The starting design was a 91-residue minibinder that rested its second and fourth helices against strands and loops of the septum formation inhibitor MinC from Pseudomonadota. All structures and effects described here came from computation, and none was measured experimentally.

Target sequence: MESARAAGLAAAPDAPPARAEAPAAEVREVVREVVHEVEVVREVPVAGPGTVVVDKPLRSGQQVYARGADLVVMAVVSFGAEVIADGNIHVYAPLRGRAIAGARGNTEARIFSTCLEPQLVSIAGIYRTTETELPDNVRGKPAQVRLDGEKLLFEPLA

Starting binder sequence: GEGGLSREELIRAIREALERLERNPNRQVRRNARHTREQLERLDVSPELLRAMLRALRRAADSDDPVYLQRVLGRFFEALMRVAREARRRQ

Predicted starting complex, target first:
């Protein structure tokens, strides 16, 4: 009894046929759906920008540059650290250092952070420091930075 | 190097380097170099900061990389905005 319980389900599992007995109509339907999804995925012969992911904290003096790409940072960007991307920058952690998005001129690039407290932000060469304090609704809170003309806008994330 | 230059010699060397960047092919580099030069003309900048700026400009002299150049100019922007804030507080 006890050895049957330890290996006991070995005597009961004659039921692999359920995996093998899919009806023919169901199989054809699943194949059509899989083929459609596979073709959509294969349509991504992309030479476009990728995404660089950094999941270590960046300390003072450290820099990361996502050339031709977006940058996602999963850890603190400390005071004195610098994150740069030709595309967007996402910091899912405190951003206390410098963030430079759209570094080669993409004015549509944005900076996102769950805790926006930067030394400097830049989009497409337009800079803002925090020598003028950020508004209370964005400072240290989830926020985005975007460029409107030559002015950086700081907006809360919901 | 830069430790032997007078304040006026430092400012002149920095101005010349920035004027070269004001002719850079990249529009954002040109804009930011001009802005830096204009701020330098308005502000009483310490010799220590002037030496640091000149050192950074000399390291950048051989670069065509507009992203690197904009990082250098961004550091100048931070520093000069701090100088401007301090000057305002003293008035």
């Amino acid at each position: 009894m006890e050895s049957a319980r330890a290996a006991g389900l070995a005597a009961a599992p004659d039921a692999p046929p359920a995996r093998a007995e899919a009806p023919a109509a169901e199989v054809r339907e699943v194949v059509r759906e899989v083929v459609h999804e596979v073709e959509v995925v294969r349509e991504v012969p992309v030479a476009g920008p990728g995404t660089v992911v950094v999941d270590k904290p960046l300390r003072s003096g450290q820099q990361v540059y996502a050339r031709g790409a977006d940058l996602v940072v999963m850890a603190v960007v400390s005071f004195g650290a610098e994150v740069i991307a030709d595309g967007n920058i996402h910091v899912y952690a405190p951003l206390r250092g410098r963030a430079i998005a759209g570094a080669r001129g993409n004015t549509e690039a944005r900076i996102f952070s769950t805790c926006l407290e930067p030394q400097l932000v830049s989009i497409a060469g337009i800079y803002r420091t925090t020598e003028t304090e950020l508004p209370d609704n964005v400072r240290g809170k989830p926020a985005q930075v975007r460029l409107d003309g030559e002015k950086l806008l700081f907006e809360p994330l919901a | 190097g830069e430790g032997g230059l007078s304040r006026e010699e430092l400012i002149r060397a920095i101005r010349e380097a920035l004027e070269r960047l004001e002719r850079n092919p990249n529009r954002q580099v040109r804009r930011n170099a001009r802005h830096t030069r204009e701020q330098l003309e308005r502000l009483d900048v310490s010799p220590e900061l002037l030496r640091a700026m000149l050192r950074a400009l000399r390291r950048a002299a051989d670069s065509d990389d507009p992203v690197y150049l904009q990082r250098v100019l961004g550091r100048f922007f931070e520093a000069l905005m701090r100088v401007a804030r301090e000057a305002r507080r003293r008035q």

From binder helix 2, Gln28, Arg31 and Asn32 met the target loop spanning Gly125 to Tyr127. Helix 4 supplied packing through Val67 and Phe77, along with salt bridges to target Glu82, Arg98 and Glu131. Each substitution was made in the running best, initially this binder.

The first design, p.His35Arg in helix 2, scored about level with the running best and was not retained. Neither side chain held a steady contact with MinC. The binder shifted and its Arg27 gained a salt bridge to target Glu150, without evident net benefit.

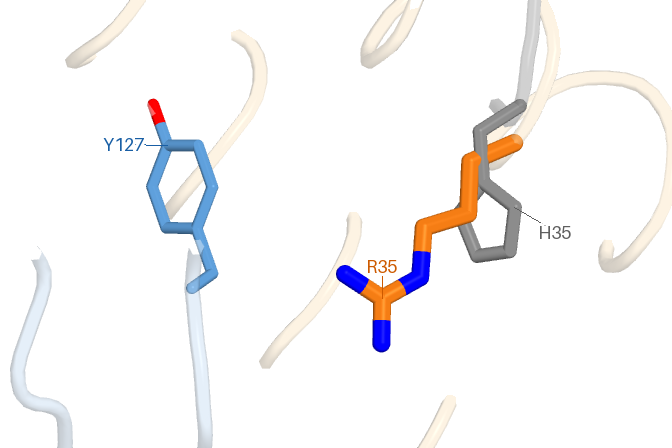
The p.His35Arg site near target Tyr127, with the old side chain in gray, the new one in orange and the target in blue. Only one of the repeated predictions is pictured each time, with dashes for its possible hydrogen bonds; the text goes by what most predictions agree on, which may be fewer bonds.

The predicted effect of p.Glu78Asn, in helix 4, was negative. Glutamate had formed a salt bridge with target Arg98 while lying against Arg98, Leu120 and Thr129. The shorter, neutral asparagine kept only Leu120, suggesting that charge, reach or both mattered here.

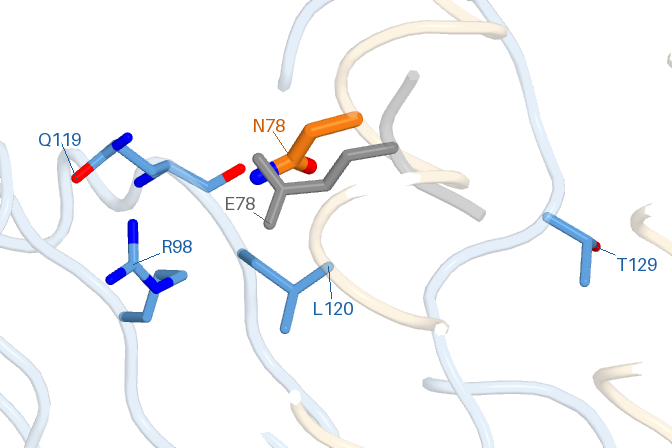
The p.Glu78Asn site with target Arg98, Gln119, Leu120 and Thr129.

With p.Leu73Met, also in helix 4, predicted binding was essentially unchanged, and leucine stayed. Both side chains merely grazed target Tyr127, so one hydrophobic residue apparently could stand in for the other.

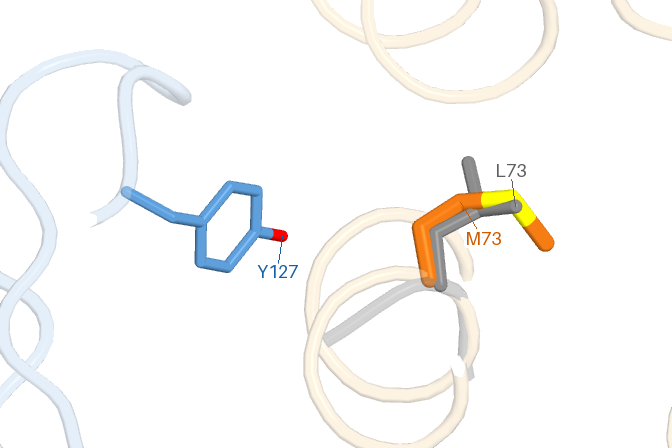
The p.Leu73Met site beside target Tyr127, with the old binder overlaid on the new pose.

Further along that helix, p.Arg85Gln had a neutral predicted effect and was not kept. Arginine had rested against target Glu131 in a salt bridge, whereas glutamine hardly reached it. That ion pair seemed to contribute little, as is common where water competes for charged groups.

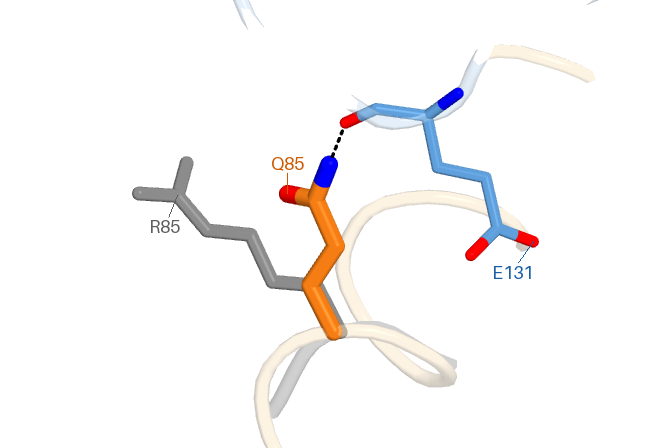
The p.Arg85Gln site with target Glu131.

The p.Arg75Asp design scored far below the running best. This helix 4 arginine had paired with target Glu82 while lying against the similarly charged Arg98. With aspartate, the binder could not be placed reliably. Losing the bridge and bringing an acid near Glu82 was a plausible cause, although the new contacts were unknown.

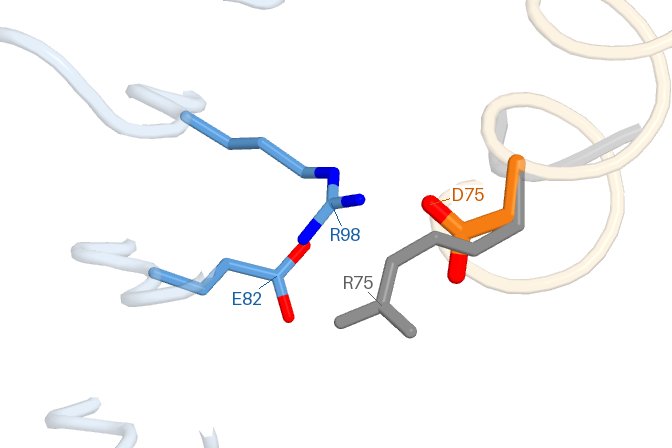
The p.Arg75Asp variant overlaid on the earlier pose, with target Glu82 and Arg98.

In helix 2, p.Arg31Ile weakened predicted binding. Isoleucine touched target Ile126 as arginine had, and the shifted pose added packing between binder Asn32 and target Gly125. These contacts did not explain the decline.

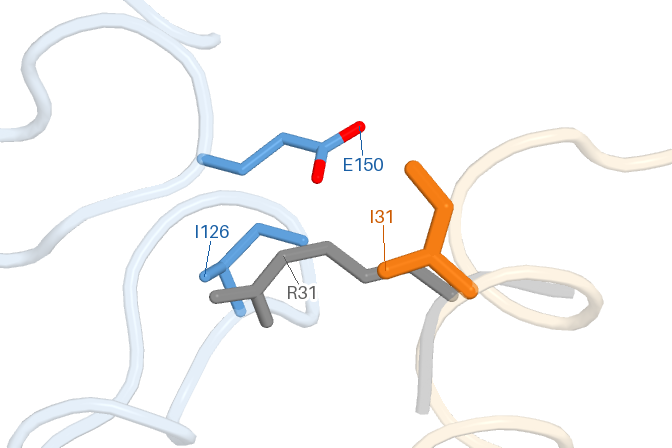
The p.Arg31Ile site with target Ile126 and Glu150, the old binder overlaid on the new pose.

The design carrying p.Arg71Lys in helix 4 was expected to be a weaker binder. Arginine had lain against target Glu82 and Ile84, forming a salt bridge with the former. Lysine still touched Glu82 and hydrogen-bonded to target Gln63, but lost both the bridge and Ile84. Binder Glu78 also lost packing against target Arg98 and Leu120, although binder Arg27 gained a bridge to target Glu150. Preserving the positive charge was apparently insufficient.

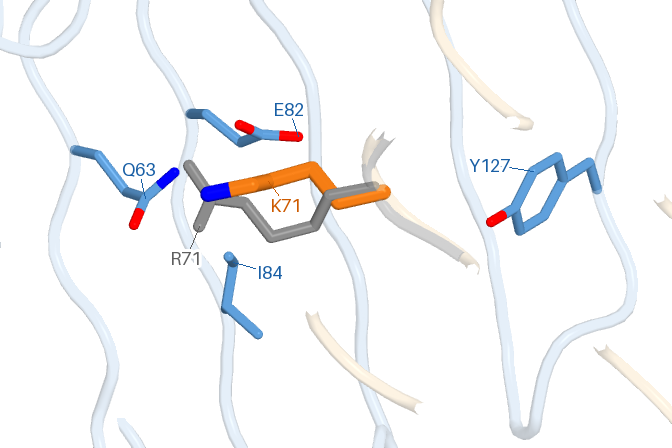
The p.Arg71Lys site with target Gln63, Glu82 and Ile84, the old binder overlaid on the new pose.

At the same position, p.Arg71Leu had a positive predicted effect and became the running best. Leucine gave up target Glu82 and settled against Ile84 and Ile100 on the target's strands. The design improved even though binder Asp65 lost its salt bridge to target Arg104. Together with the lysine result, this suggested that covering the hydrophobic patch mattered more here than carrying a charge.

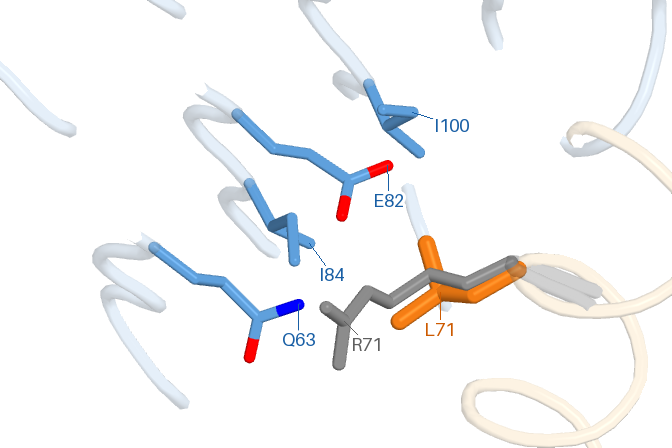
The p.Arg71Leu site with target Gln63, Glu82, Ile84 and Ile100.

On the Leu71 background, p.Leu73Glu made predicted binding much weaker. The marginal contact with target Tyr127 disappeared, and binder Glu78 parted from target Thr129. These changes seemed small for so large an effect. Since methionine had been tolerated, a charge here may have disturbed the binder's own hydrophobic packing.

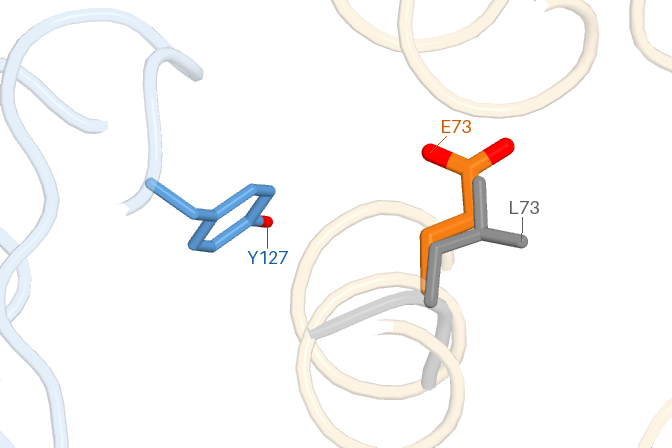
The p.Leu73Glu site with target Tyr127.

The p.Glu78Asp design scored below the running best. Aspartate preserved the salt bridge to target Arg98 and the hydrogen bond to Gln119 that glutamate made in this background, but did not reach Thr129. As the pose moved, binder Gln70 lost its backbone hydrogen bond to target Tyr127, while binder Asp65 regained target Arg104. The shorter acid may have held its partners only by displacing the helix.

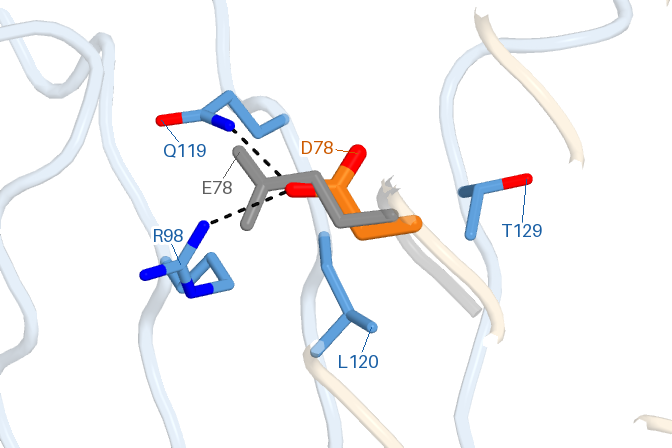
The p.Glu78Asp site with target Arg98, Gln119 and Thr129, the old binder overlaid on the new pose.

For p.Leu73Asp, the predicted effect was strongly negative. Leucine had only brushed target Tyr127, yet its replacement left no dependable binding pose. This echoed the glutamate result and supported a structural role for the position, with aspartate's poor helix propensity a possible added cost.

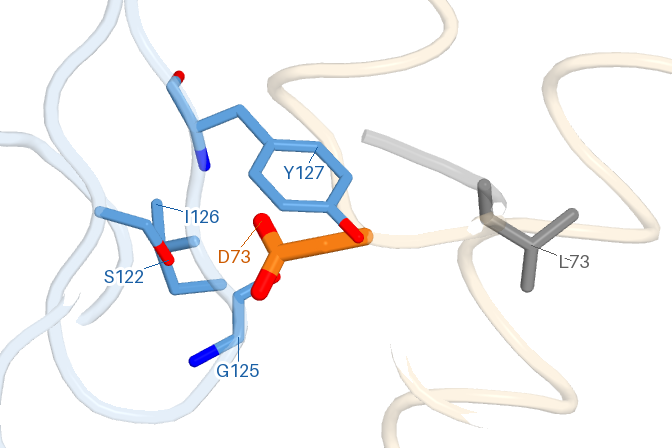
The p.Leu73Asp variant overlaid on the earlier pose, with target Ser122, Gly125, Ile126 and Tyr127.

Shortening a helix 2 amide through p.Gln28Asn gave a design expected to be a much weaker binder. Glutamine had rested on target Gly125. Asparagine kept that contact, added target Ala124 and hydrogen-bonded to the backbone of target Ala103. The added contacts left the large decline unexplained.

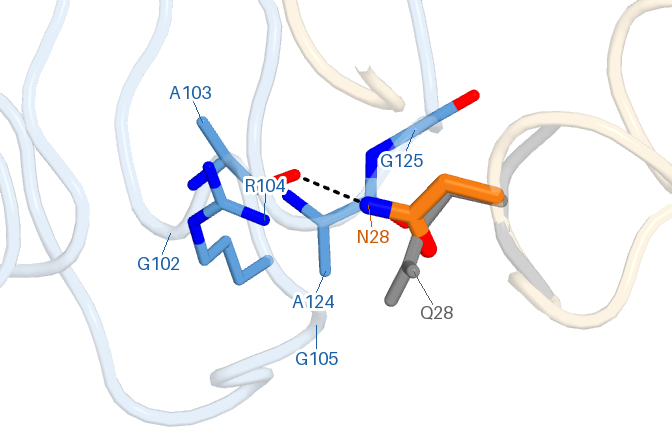
The p.Gln28Asn site with target Ala103, Ala124 and Gly125, the old binder overlaid on the new pose.

One helical turn away, p.Asn32Leu scored far below the running best. Leucine maintained packing against target Tyr127 but could not reproduce asparagine's hydrogen bond to the Gly125 backbone. The binder moved, separating its Phe77 from target Tyr127 and picking up contacts with target Val31, Val35 and Val38. The hydrogen bond had probably helped to position helix 2 on the loop.

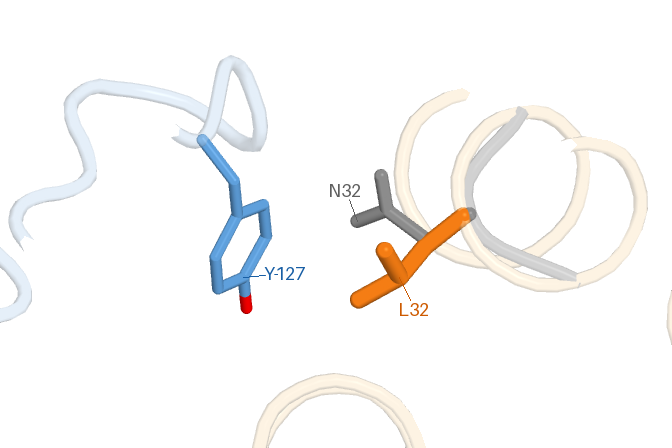
The p.Asn32Leu site beside target Tyr127, with the old binder overlaid on the new pose.

Predicted binding was stronger with p.Phe77Ile in helix 4, which was carried forward alongside Leu71. Phenylalanine had contacted target Tyr127 and Thr129, whereas isoleucine kept only Tyr127. In the adjusted pose, binder Arg31 moved from target Ile126 to Glu150, binder His35 met target Thr129 as binder Glu78 left it, and binder Arg42 formed a salt bridge with target Glu131. The smaller hydrophobic side chain may have allowed helix 2 to engage more fully.

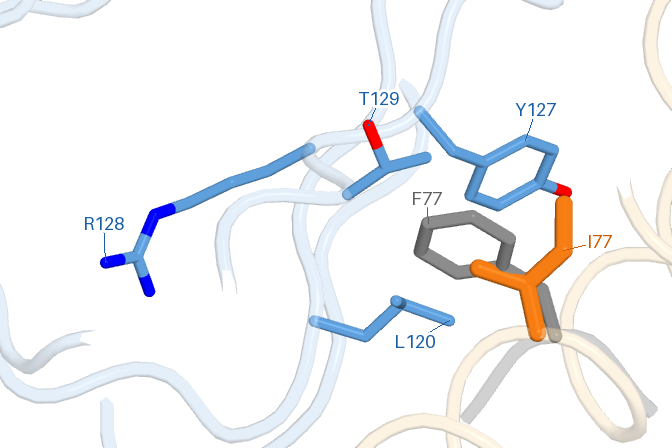
The p.Phe77Ile site with target Leu120, Tyr127, Arg128 and Thr129.

Introduced into this running best, p.Asn32Phe had a large negative predicted effect. The ring lay against target Gly125 and Tyr127, but the hydrogen bond to the Gly125 backbone was gone. Helix 2 gained contacts with target Ala124 and Ile126 while losing Glu150 and Thr129. As with leucine, nonpolar packing appeared a poor replacement for that bond.

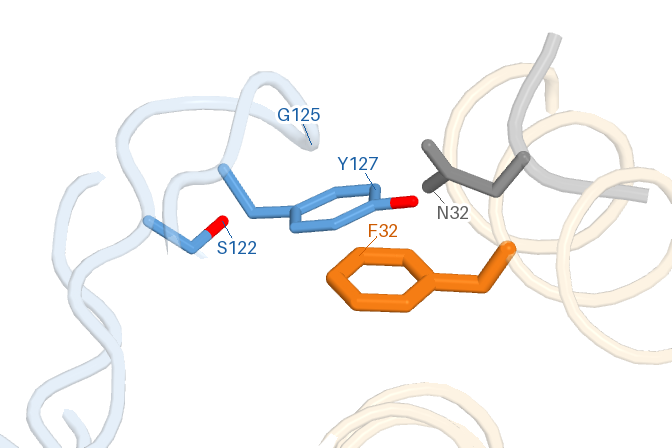
The p.Asn32Phe site with target Ser122, Gly125 and Tyr127.

When p.Glu78Asn was combined with Leu71 and Ile77, predicted binding was weaker than for the running best. Asparagine retained target Leu120 but lost the Arg98 salt bridge and the Gln119 hydrogen bond. Read with the aspartate result, this implied that the site favored both the charge and the length of glutamate.

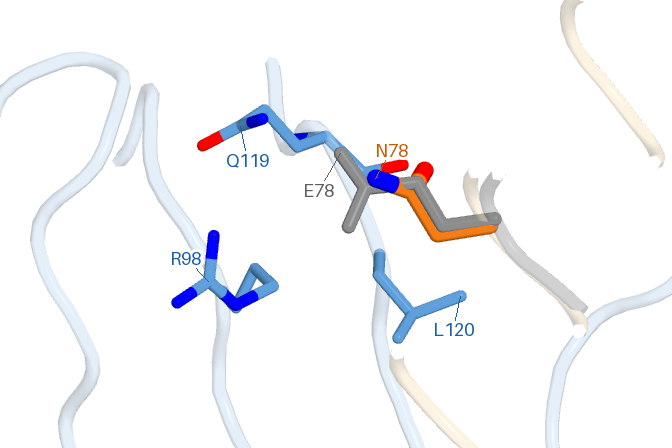
The p.Glu78Asn site with target Arg98, Gln119 and Leu120.

The best design overall carried p.Arg71Leu and p.Phe77Ile. It scored far above the starting design, and its interface was predicted with confidence.

Final binder sequence: GEGGLSREELIRAIREALERLERNPNRQVRRNARHTREQLERLDVSPELLRAMLRALRRAADSDDPVYLQLVLGRFIEALMRVAREARRRQ

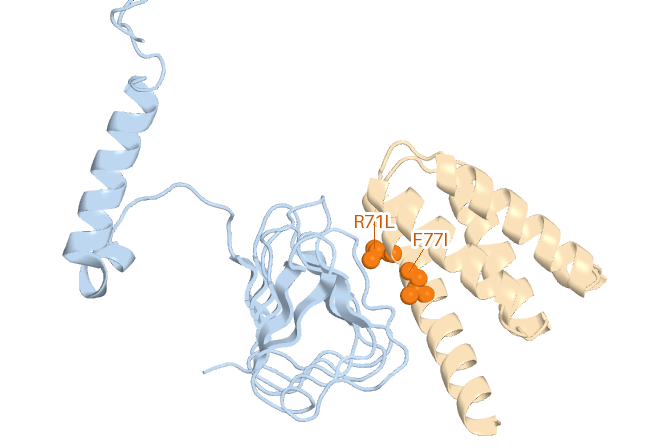
The final complex, with MinC in pale blue, the binder in pale orange and the side chains introduced by p.Arg71Leu and p.Phe77Ile as orange spheres.

Taken together, the predictions favored a binder whose helix 4 combined aliphatic packing with long charged side chains. Leucine suited position 71, over target Ile84 and Ile100, and isoleucine suited position 77, against target Tyr127. Binder Arg75 and Glu78 complemented target Glu82 and Arg98, respectively. On helix 2, the preferred residues were Asn32, bonded to the backbone of target Gly125, and the neighboring Gln28 and Arg31. Binder Val67, Gln70 and Met81 also lined the final interface, as did Arg27 at target Glu150 and Arg42 and Arg88 at target Glu131, but none of these was varied.

The predictions disfavored acids at binder positions 73 and 75, shorter side chains at 28 and 78, bulky nonpolar residues at 32, isoleucine at 31 and lysine at 71. Position 73 was best left hydrophobic, despite its slight contact with MinC, whereas positions 35 and 85 tolerated the polar replacements tried in the starting design.